# Reading an antibody interface on a BrnT family toxin

A histidine sits in a loop of our target, a BrnT family toxin from Pseudomonadota. Its ring can both stack against greasy side chains and form hydrogen bonds, and the starting binder, an antibody Fv, approaches it with both chains.

Target sequence: MEITYDPAKNAHNIQERGLSFDRAVDFDFHTALYRVDDRHEYGETRIRAMGKLDGRLYALVFVEQAAGIRVISFRKANRREIKRYESSRHSSGV

Starting binder: VH: QVQLVQSGAEVKKPGASVKVSCKAFGYTFTDNAMHWVRQAPGQGLEWVGWIVLLIGLTNYAQKFQGRVTMTRDTSISTAYMELSRLRSDDTAVYYCARQEQTSIPLDIWGQGTMVTVSS VL: DIQMTQSPSSVSASVGDRVTIACRASESVSDELNWYQQRPGKAPQLLIYAASNLESGVPSRFSGSGSGTDFTLTINSLQPEDFATYYCQQDSKNRLTFGGGTKLEIK

The two are predicted to dock like this:
Amino acid sequence: MEITYDPAKNAHNIQERGLSFDRAVDFDFHTALYRVDDRHEYGETRIRAMGKLDGRLYALVFVEQAAGIRVISFRKANRREIKRYESSRHSSGV
Amino acid sequence: QVQLVQSGAEVKKPGASVKVSCKAFGYTFTDNAMHWVRQAPGQGLEWVGWIVLLIGLTNYAQKFQGRVTMTRDTSISTAYMELSRLRSDDTAVYYCARQEQTSIPLDIWGQGTMVTVSS
Amino acid sequence: DIQMTQSPSSVSASVGDRVTIACRASESVSDELNWYQQRPGKAPQLLIYAASNLESGVPSRFSGSGSGTDFTLTINSLQPEDFATYYCQQDSKNRLTFGGGTKLEIK
Repeated sequence: MEITYDPAKNAHNIQERGLSFDRAVDFDFHTALYRVDDRHEYGETRIRAMGKLDGRLYALVFVEQAAGIRVISFRKANRREIKRYESSRHSSGV
Repeated sequence: QVQLVQSGAEVKKPGASVKVSCKAFGYTFTDNAMHWVRQAPGQGLEWVGWIVLLIGLTNYAQKFQGRVTMTRDTSISTAYMELSRLRSDDTAVYYCARQEQTSIPLDIWGQGTMVTVSS
Repeated sequence: DIQMTQSPSSVSASVGDRVTIACRASESVSDELNWYQQRPGKAPQLLIYAASNLESGVPSRFSGSGSGTDFTLTINSLQPEDFATYYCQQDSKNRLTFGGGTKLEIK
């Protein structure tokens, strides 16, 4: 999976959050919750994902590309997002 | 009542392509990722890749990169795996398997599709 | 990719026996390890998830233990329907790998 992004946005995210967009390669895409954001003002379809990275929940916004994704934003999930993620969990054996 | 039903057996020549389908019943198709796993005769299980069914994002095992394409048609709750440039060592049973939404295990498996590649 | 090594590759046992199957990962997978049973001619079925949790409908004679790199599936008091092949599987960093399998045969 190829990870691309605006280098200036990545540098800002590293500086403010200690989090490189390159870490998106380790994001748990197959267990994430997704919301498609197709608002016309973006001129593109953005995808919001709530998923785990190293056992902690993160919010990832990206655009799908042929060989991977282009990252728009990447940050730790807030409390409201964590609550939403946990309320939609499924458990095998329940 | 929850089940995955796969397309029928295929016989192919080397160099051809095959497309296997997997139709979901009894649950909301786009809530889960779908995995493909193959098993050569007398051999173990080998992961091929997954697709996030809501958005179409894929991840493939390295040995299949460039030869496999996973797609879906959400309107008919059907996932597809296409494998190109077939070789005799691609002869296997191909399974689709449902990933639990926010957990890791593959809890529901299709019945398997035998793909035979022979000259 | 994380290599999964199962041992033994086969085991012969009798109804009523206890059997232990081992699975080792080439690097830590925490508790992200699952076990599957495959009967001849059938698709695999989930037995145990997250190292030690029984899937719904799985008999209590099955148990899983371990964390990190070393995992064990134990079957107490084997029944005729337990003669099958067992696979461990890890799901770390968006990629899955299976162990080579352990064939459990009737003695």

That histidine is target His30, flanked by Phe29 and close in sequence to a strand carrying Leu33 and Tyr34. Numbering runs sequentially along each chain, with no antibody scheme. Binder residues are labelled heavy-chain or light-chain, and each variant is compared with the parent, the best design so far. All structures and binding effects here are computed, not measured.

## 1. Heavy-chain Leu57 to Tyr

Q: If heavy-chain Leu57 became Tyr, would the complex be more or less stable?

A: Far less stable, by prediction. This CDR-H2 leucine rests against target Met1 and Phe29, while its backbone hydrogen-bonds to Glu64. The tyrosine cannot be placed reliably, which may mean its ring is too large for the space.

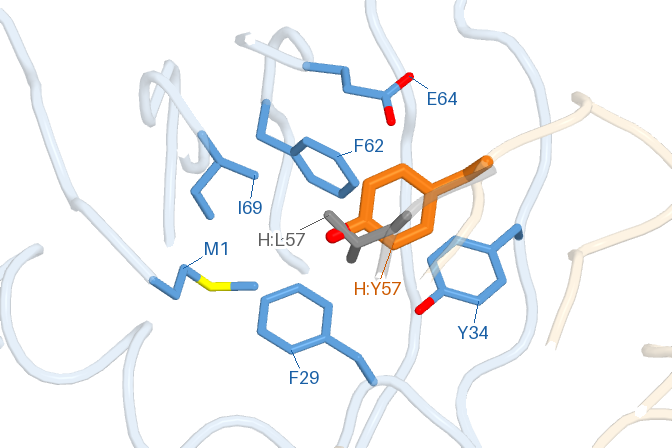
Heavy-chain Leu57 (gray) to Tyr (orange), with target residues including Met1, Phe29 and Glu64 in blue. Throughout, dashed lines are the polar contacts of just the one model drawn; a bond that most other predictions lack is treated as absent in the text.

## 2. Heavy-chain Ala33 to Val

Q: What is the predicted effect of heavy-chain Ala33 to Val on binding?

A: Strongly positive. Both side chains meet target His30 from CDR-H1, but valine's two extra methyl groups probably fill the space better. Heavy-chain Gln99 also gains a hydrogen bond to the His30 backbone, and heavy-chain Leu54 reaches target Val36, while light-chain Asp91 stops pressing against His30. This variant becomes the parent.

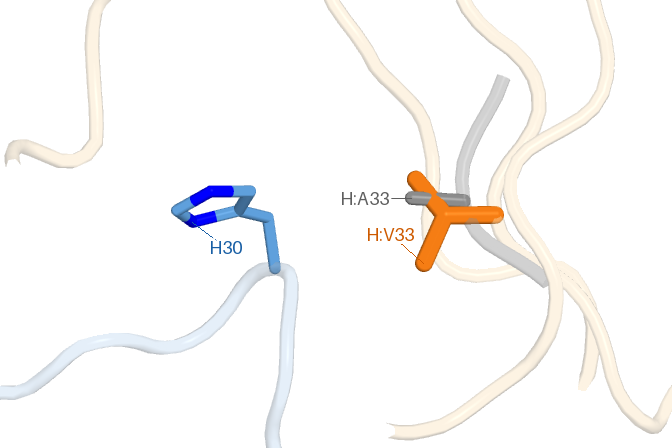
Heavy-chain Ala33 to Val, beside target His30.

## 3. Light-chain Asn94 to Ser

Q: Stronger binder, weaker binder or no change: where does light-chain Asn94 to Ser belong?

A: Weaker binder, as modelled. The CDR-L3 asparagine hydrogen-bonds to the backbone of target Phe27 and Phe29 and lies against Asp28. Serine only grazes His30, and is probably too short to replace the amide's bonds.

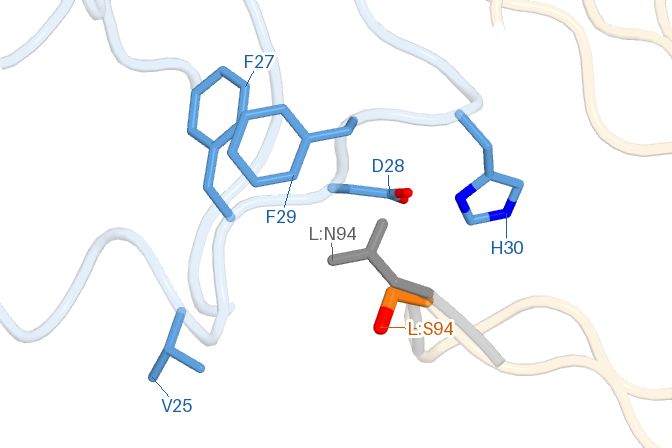
Light-chain Asn94 to Ser, with target Phe27, Asp28, Phe29 and His30.

## 4. Light-chain Asp91 to Ser

Q: Would light-chain Asp91 to Ser make the complex more or less stable?

A: More stable, the prediction says. Either residue at this CDR-L3 position bonds to target His30 through its own backbone, so the contacts do not explain the gain. One possibility is that a small neutral side chain costs less to bury than a charged one. The serine joins heavy-chain Val33 in the new parent.

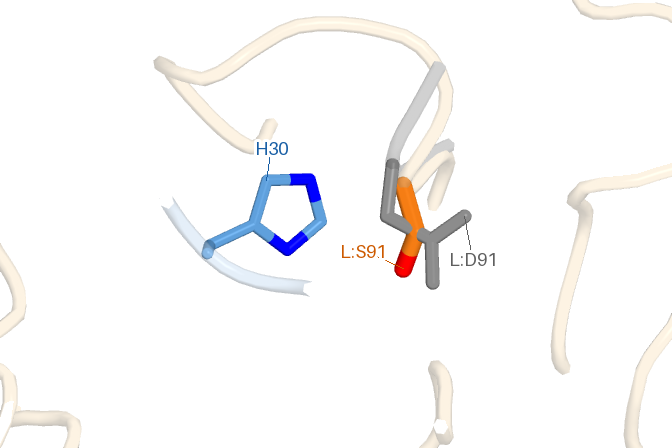
Light-chain Asp91 to Ser, next to target His30.

## 5. Light-chain Asn94 to Ser, in the new parent

Q: With light-chain Ser91 in place, what does light-chain Asn94 to Ser do to binding?

A: The computed effect is strongly negative. Here the asparagine bonds to the backbone of target Phe27, Phe29 and His30, and nestles against Asp28 and Phe29. Serine merely brushes Asp28 and His30. A close approach of like charges, light-chain Glu32 and target Asp28, also disappears, but apparently cannot make up for the lost bonds.

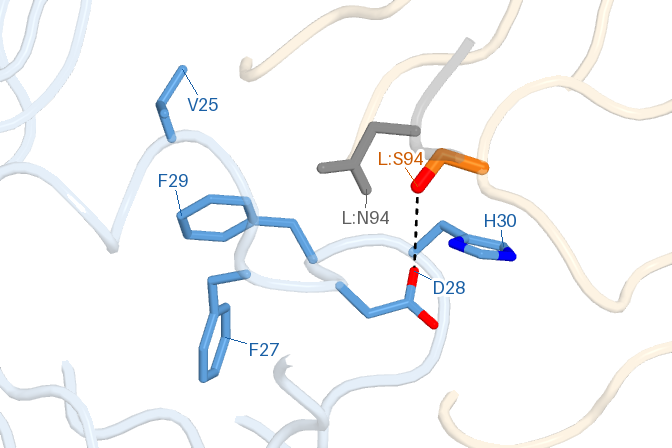
Light-chain Asn94 to Ser, with target Val25 and Phe27 through His30.

## 6. Heavy-chain Leu57 to Ile

Q: Does heavy-chain Leu57 to Ile give a stronger binder, a weaker binder or no change?

A: A much weaker binder is predicted. Isoleucine contacts target Phe62 instead of Met1 and Phe29, and a new salt bridge from light-chain Glu32 to target Lys52 does not rescue the variant. Isoleucine matches leucine in size but branches nearer the backbone. Together with the tyrosine result, this suggests that shape matters here beyond greasiness.

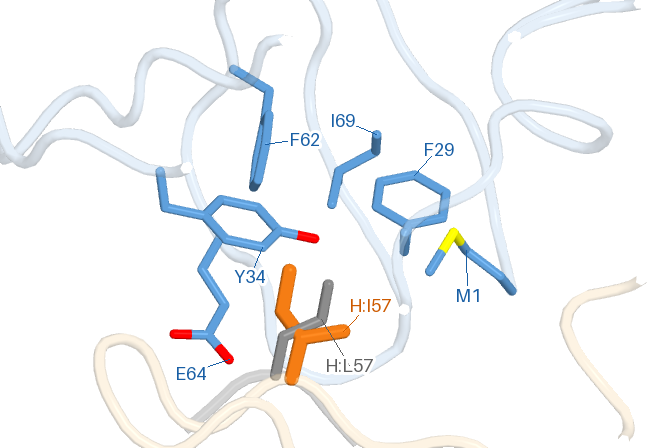
Heavy-chain Leu57 to Ile, among target Met1, Phe29 and Phe62.

## 7. Heavy-chain Tyr27 to Thr

Q: If heavy-chain Tyr27 became Thr, would the complex gain or lose stability?

A: It is expected to be about equally stable. Neither residue keeps a lasting contact with the target from this CDR-H1 position. Heavy-chain Thr102 picks up a hydrogen bond to the backbone of target Ser88, to no clear benefit, and the parent stays.

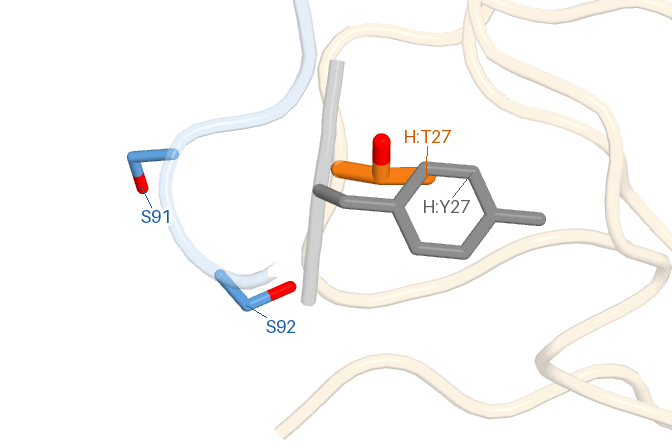
Heavy-chain Tyr27 to Thr, with target Ser91 and Ser92.

## 8. Heavy-chain Ser103 to His

Q: What is the predicted effect of heavy-chain Ser103 to His?

A: Neutral. This CDR-H3 serine skims target Thr31, whereas histidine leans on Arg89 and hydrogen-bonds to its backbone. Those contacts lie near the target's C-terminus, where flexibility may limit their worth.

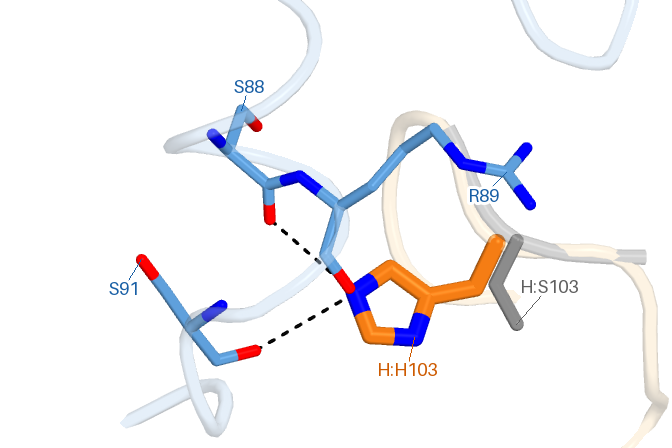
Heavy-chain Ser103 to His, with target Ser88, Arg89 and Ser91.

## 9. Heavy-chain Ser103 to Arg

Q: Which bin fits heavy-chain Ser103 to Arg: stronger, weaker or no change?

A: No real change in modelled binding. The long arginine trades serine's faint touch on target Thr31 for contact with Ser92. Three very different side chains fare alike, so this position seems to contribute little, and the serine stays.

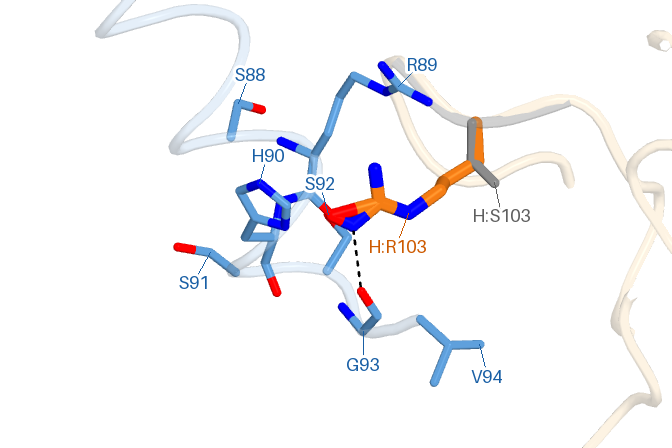
Heavy-chain Ser103 to Arg, alongside target Ser88 through Val94.

## 10. Heavy-chain Gln101 to Arg

Q: Would the complex be more or less stable with heavy-chain Gln101 to Arg?

A: About equally stable, as computed. The CDR-H3 glutamine sits against target Leu33, while arginine makes only glancing contact with Leu33 and Ser88. Loosening that contact seems to cost little, perhaps because heavy-chain Thr102 also covers target Leu33.

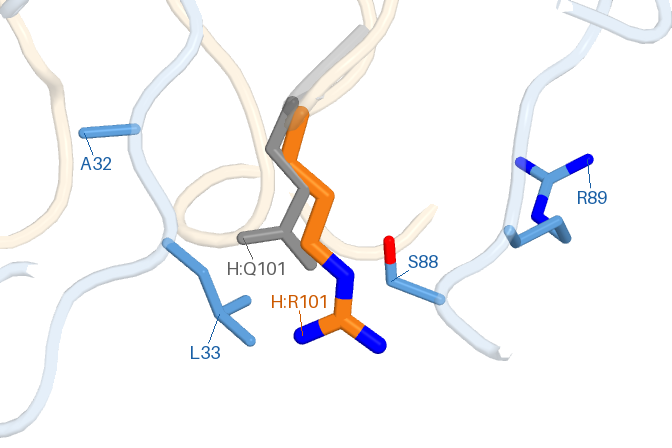
Heavy-chain Gln101 to Arg, near target Leu33 and Ser88.

## 11. Heavy-chain Ile55 to Pro

Q: What effect is heavy-chain Ile55 to Pro predicted to have on binding?

A: A strongly negative one. The isoleucine lies against target Tyr34 and Ile47. Proline keeps both and adds Phe62 and Glu64, but neighbouring heavy-chain Leu54 loses its hold on target Tyr34. Proline restricts the backbone and lacks an amide hydrogen, so it may distort CDR-H2. Touching more residues need not mean fitting better.

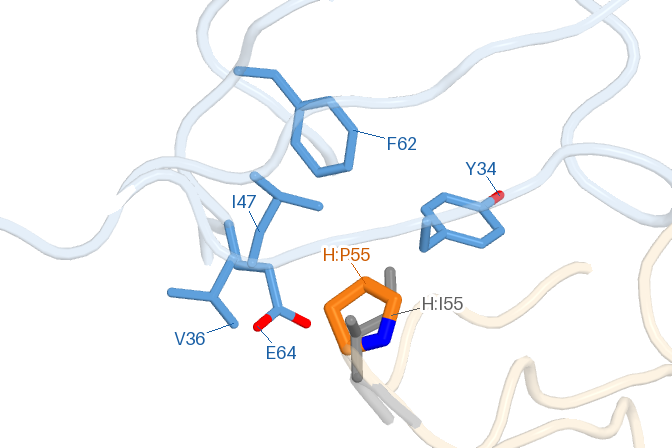
Heavy-chain Ile55 to Pro, with target Tyr34, Ile47, Phe62 and Glu64.

## 12. Light-chain Asn94 to Phe

Q: Is the binder stronger, weaker or unchanged with light-chain Asn94 to Phe?

A: Far weaker, by prediction. Where asparagine bonds to the backbone of target Phe27, Phe29 and His30, phenylalanine finds no well-defined position. Its ring cannot supply those hydrogen bonds and may also be too bulky.

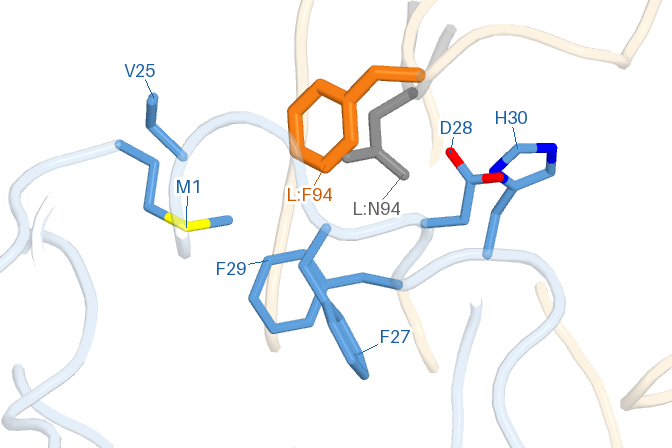
Light-chain Asn94 to Phe, with target Met1, Val25 and Phe27 through His30.

## 13. Light-chain Asn94 to Leu

Q: If light-chain Asn94 became Leu, would the complex be more or less stable?

A: Much less stable, as modelled. Leucine is close to asparagine in shape and does contact target Asp28 and His30, but the bonds to the backbone are gone. Heavy-chain Leu54 also parts from target Val36. Serine, phenylalanine and leucine all fall short, which points to the amide as the feature that matters.

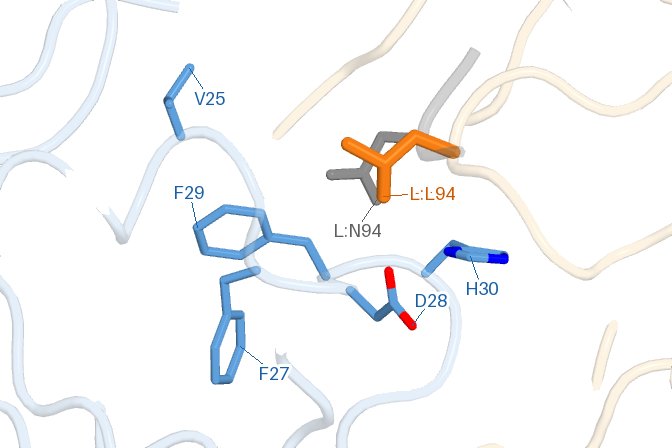
Light-chain Asn94 to Leu, beside target Phe27, Asp28, Phe29 and His30.

## 14. Heavy-chain Glu100 to Asp

Q: What is the computed effect of heavy-chain Glu100 to Asp?

A: Neutral. The shorter acid preserves this CDR-H3 position's hydrogen bond to target His90, so either length appears to serve. A salt bridge forms between light-chain Glu32 and target Lys52 without lifting the variant above the parent.

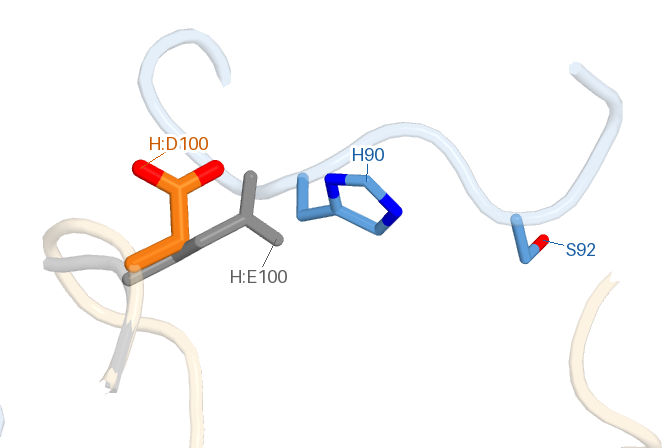
Heavy-chain Glu100 to Asp, with target His90 and Ser92.

## 15. Heavy-chain Gln99 to Leu

Q: Stronger binder, weaker binder or no change: which describes heavy-chain Gln99 to Leu?

A: A far weaker binder is expected. From CDR-H3, glutamine hydrogen-bonds to both the backbone and the side chain of target His30. Leucine still touches the histidine but can make neither bond, probably leaving polar groups covered and without partners.

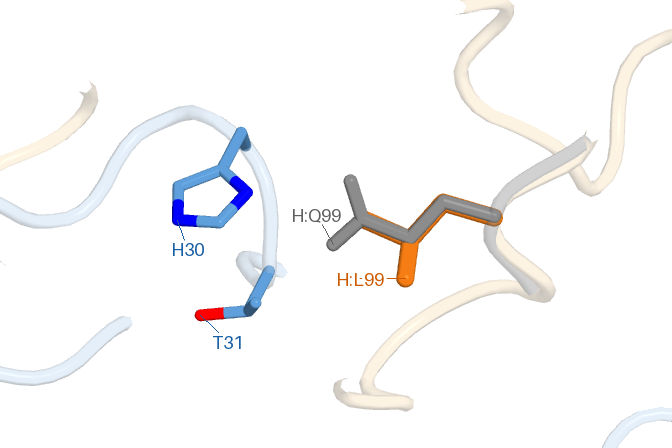
Heavy-chain Gln99 to Leu, next to target His30 and Thr31.

## 16. Heavy-chain Gly26 to Leu

Q: Would heavy-chain Gly26 to Leu leave the complex more or less stable?

A: About equally stable, by prediction. This CDR-H1 position has no consistent target contact either way. Elsewhere, light-chain Tyr49 meets target Gly93 and bonds to its backbone, light-chain Glu32 no longer sits near target Asp28, and heavy-chain Leu57 loses target Met1. These shifts may be minor or may cancel, and the mutation is not kept.

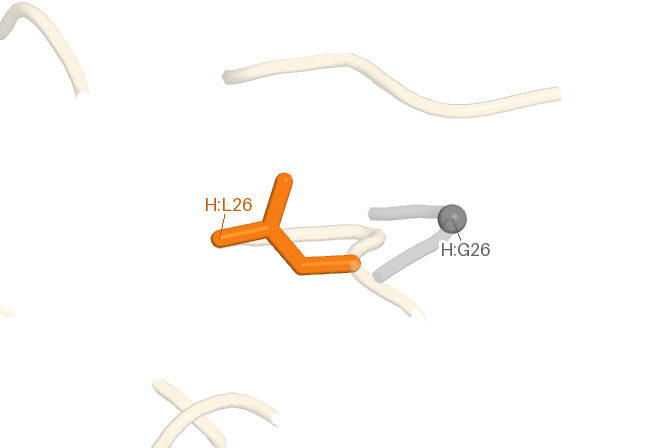
Heavy-chain Gly26 to Leu, with no target residue near enough to show.

## What this target wants

The best design carries heavy-chain Ala33 to Val and light-chain Asp91 to Ser. It is predicted to be far better than the start, and its interface is modelled with confidence.

Final binder: VH: QVQLVQSGAEVKKPGASVKVSCKAFGYTFTDNVMHWVRQAPGQGLEWVGWIVLLIGLTNYAQKFQGRVTMTRDTSISTAYMELSRLRSDDTAVYYCARQEQTSIPLDIWGQGTMVTVSS VL: DIQMTQSPSSVSASVGDRVTIACRASESVSDELNWYQQRPGKAPQLLIYAASNLESGVPSRFSGSGSGTDFTLTINSLQPEDFATYYCQQSSKNRLTFGGGTKLEIK

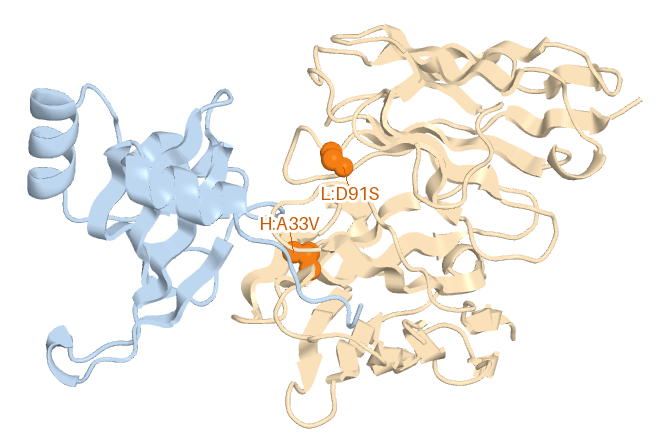
The final complex, with the target pale blue, the binder pale orange and the mutated side chains as orange spheres.

The predictions favor a snug, partly polar enclosure for target His30. Heavy-chain Val33 and Trp50 and light-chain Leu96 supply the packing, and neutral serine is preferred over aspartate at light-chain position 91. Two amides appear essential: heavy-chain Gln99, which bonds to the histidine, and light-chain Asn94, which bonds along the backbone of its loop.

They also favor hydrophobic side chains of the right shape in CDR-H2, with heavy-chain Leu57 on target Met1 and Phe29, and heavy-chain Ile55 on target Tyr34 and Ile47. Heavy-chain positions 26, 27, 100, 101 and 103 tolerate the mutations tried, but extra contacts near the target's C-terminus bring no clear predicted gain. On this computed evidence, avoid replacing either amide, putting proline at heavy-chain position 55, or swapping heavy-chain Leu57 for a bulkier or differently branched residue.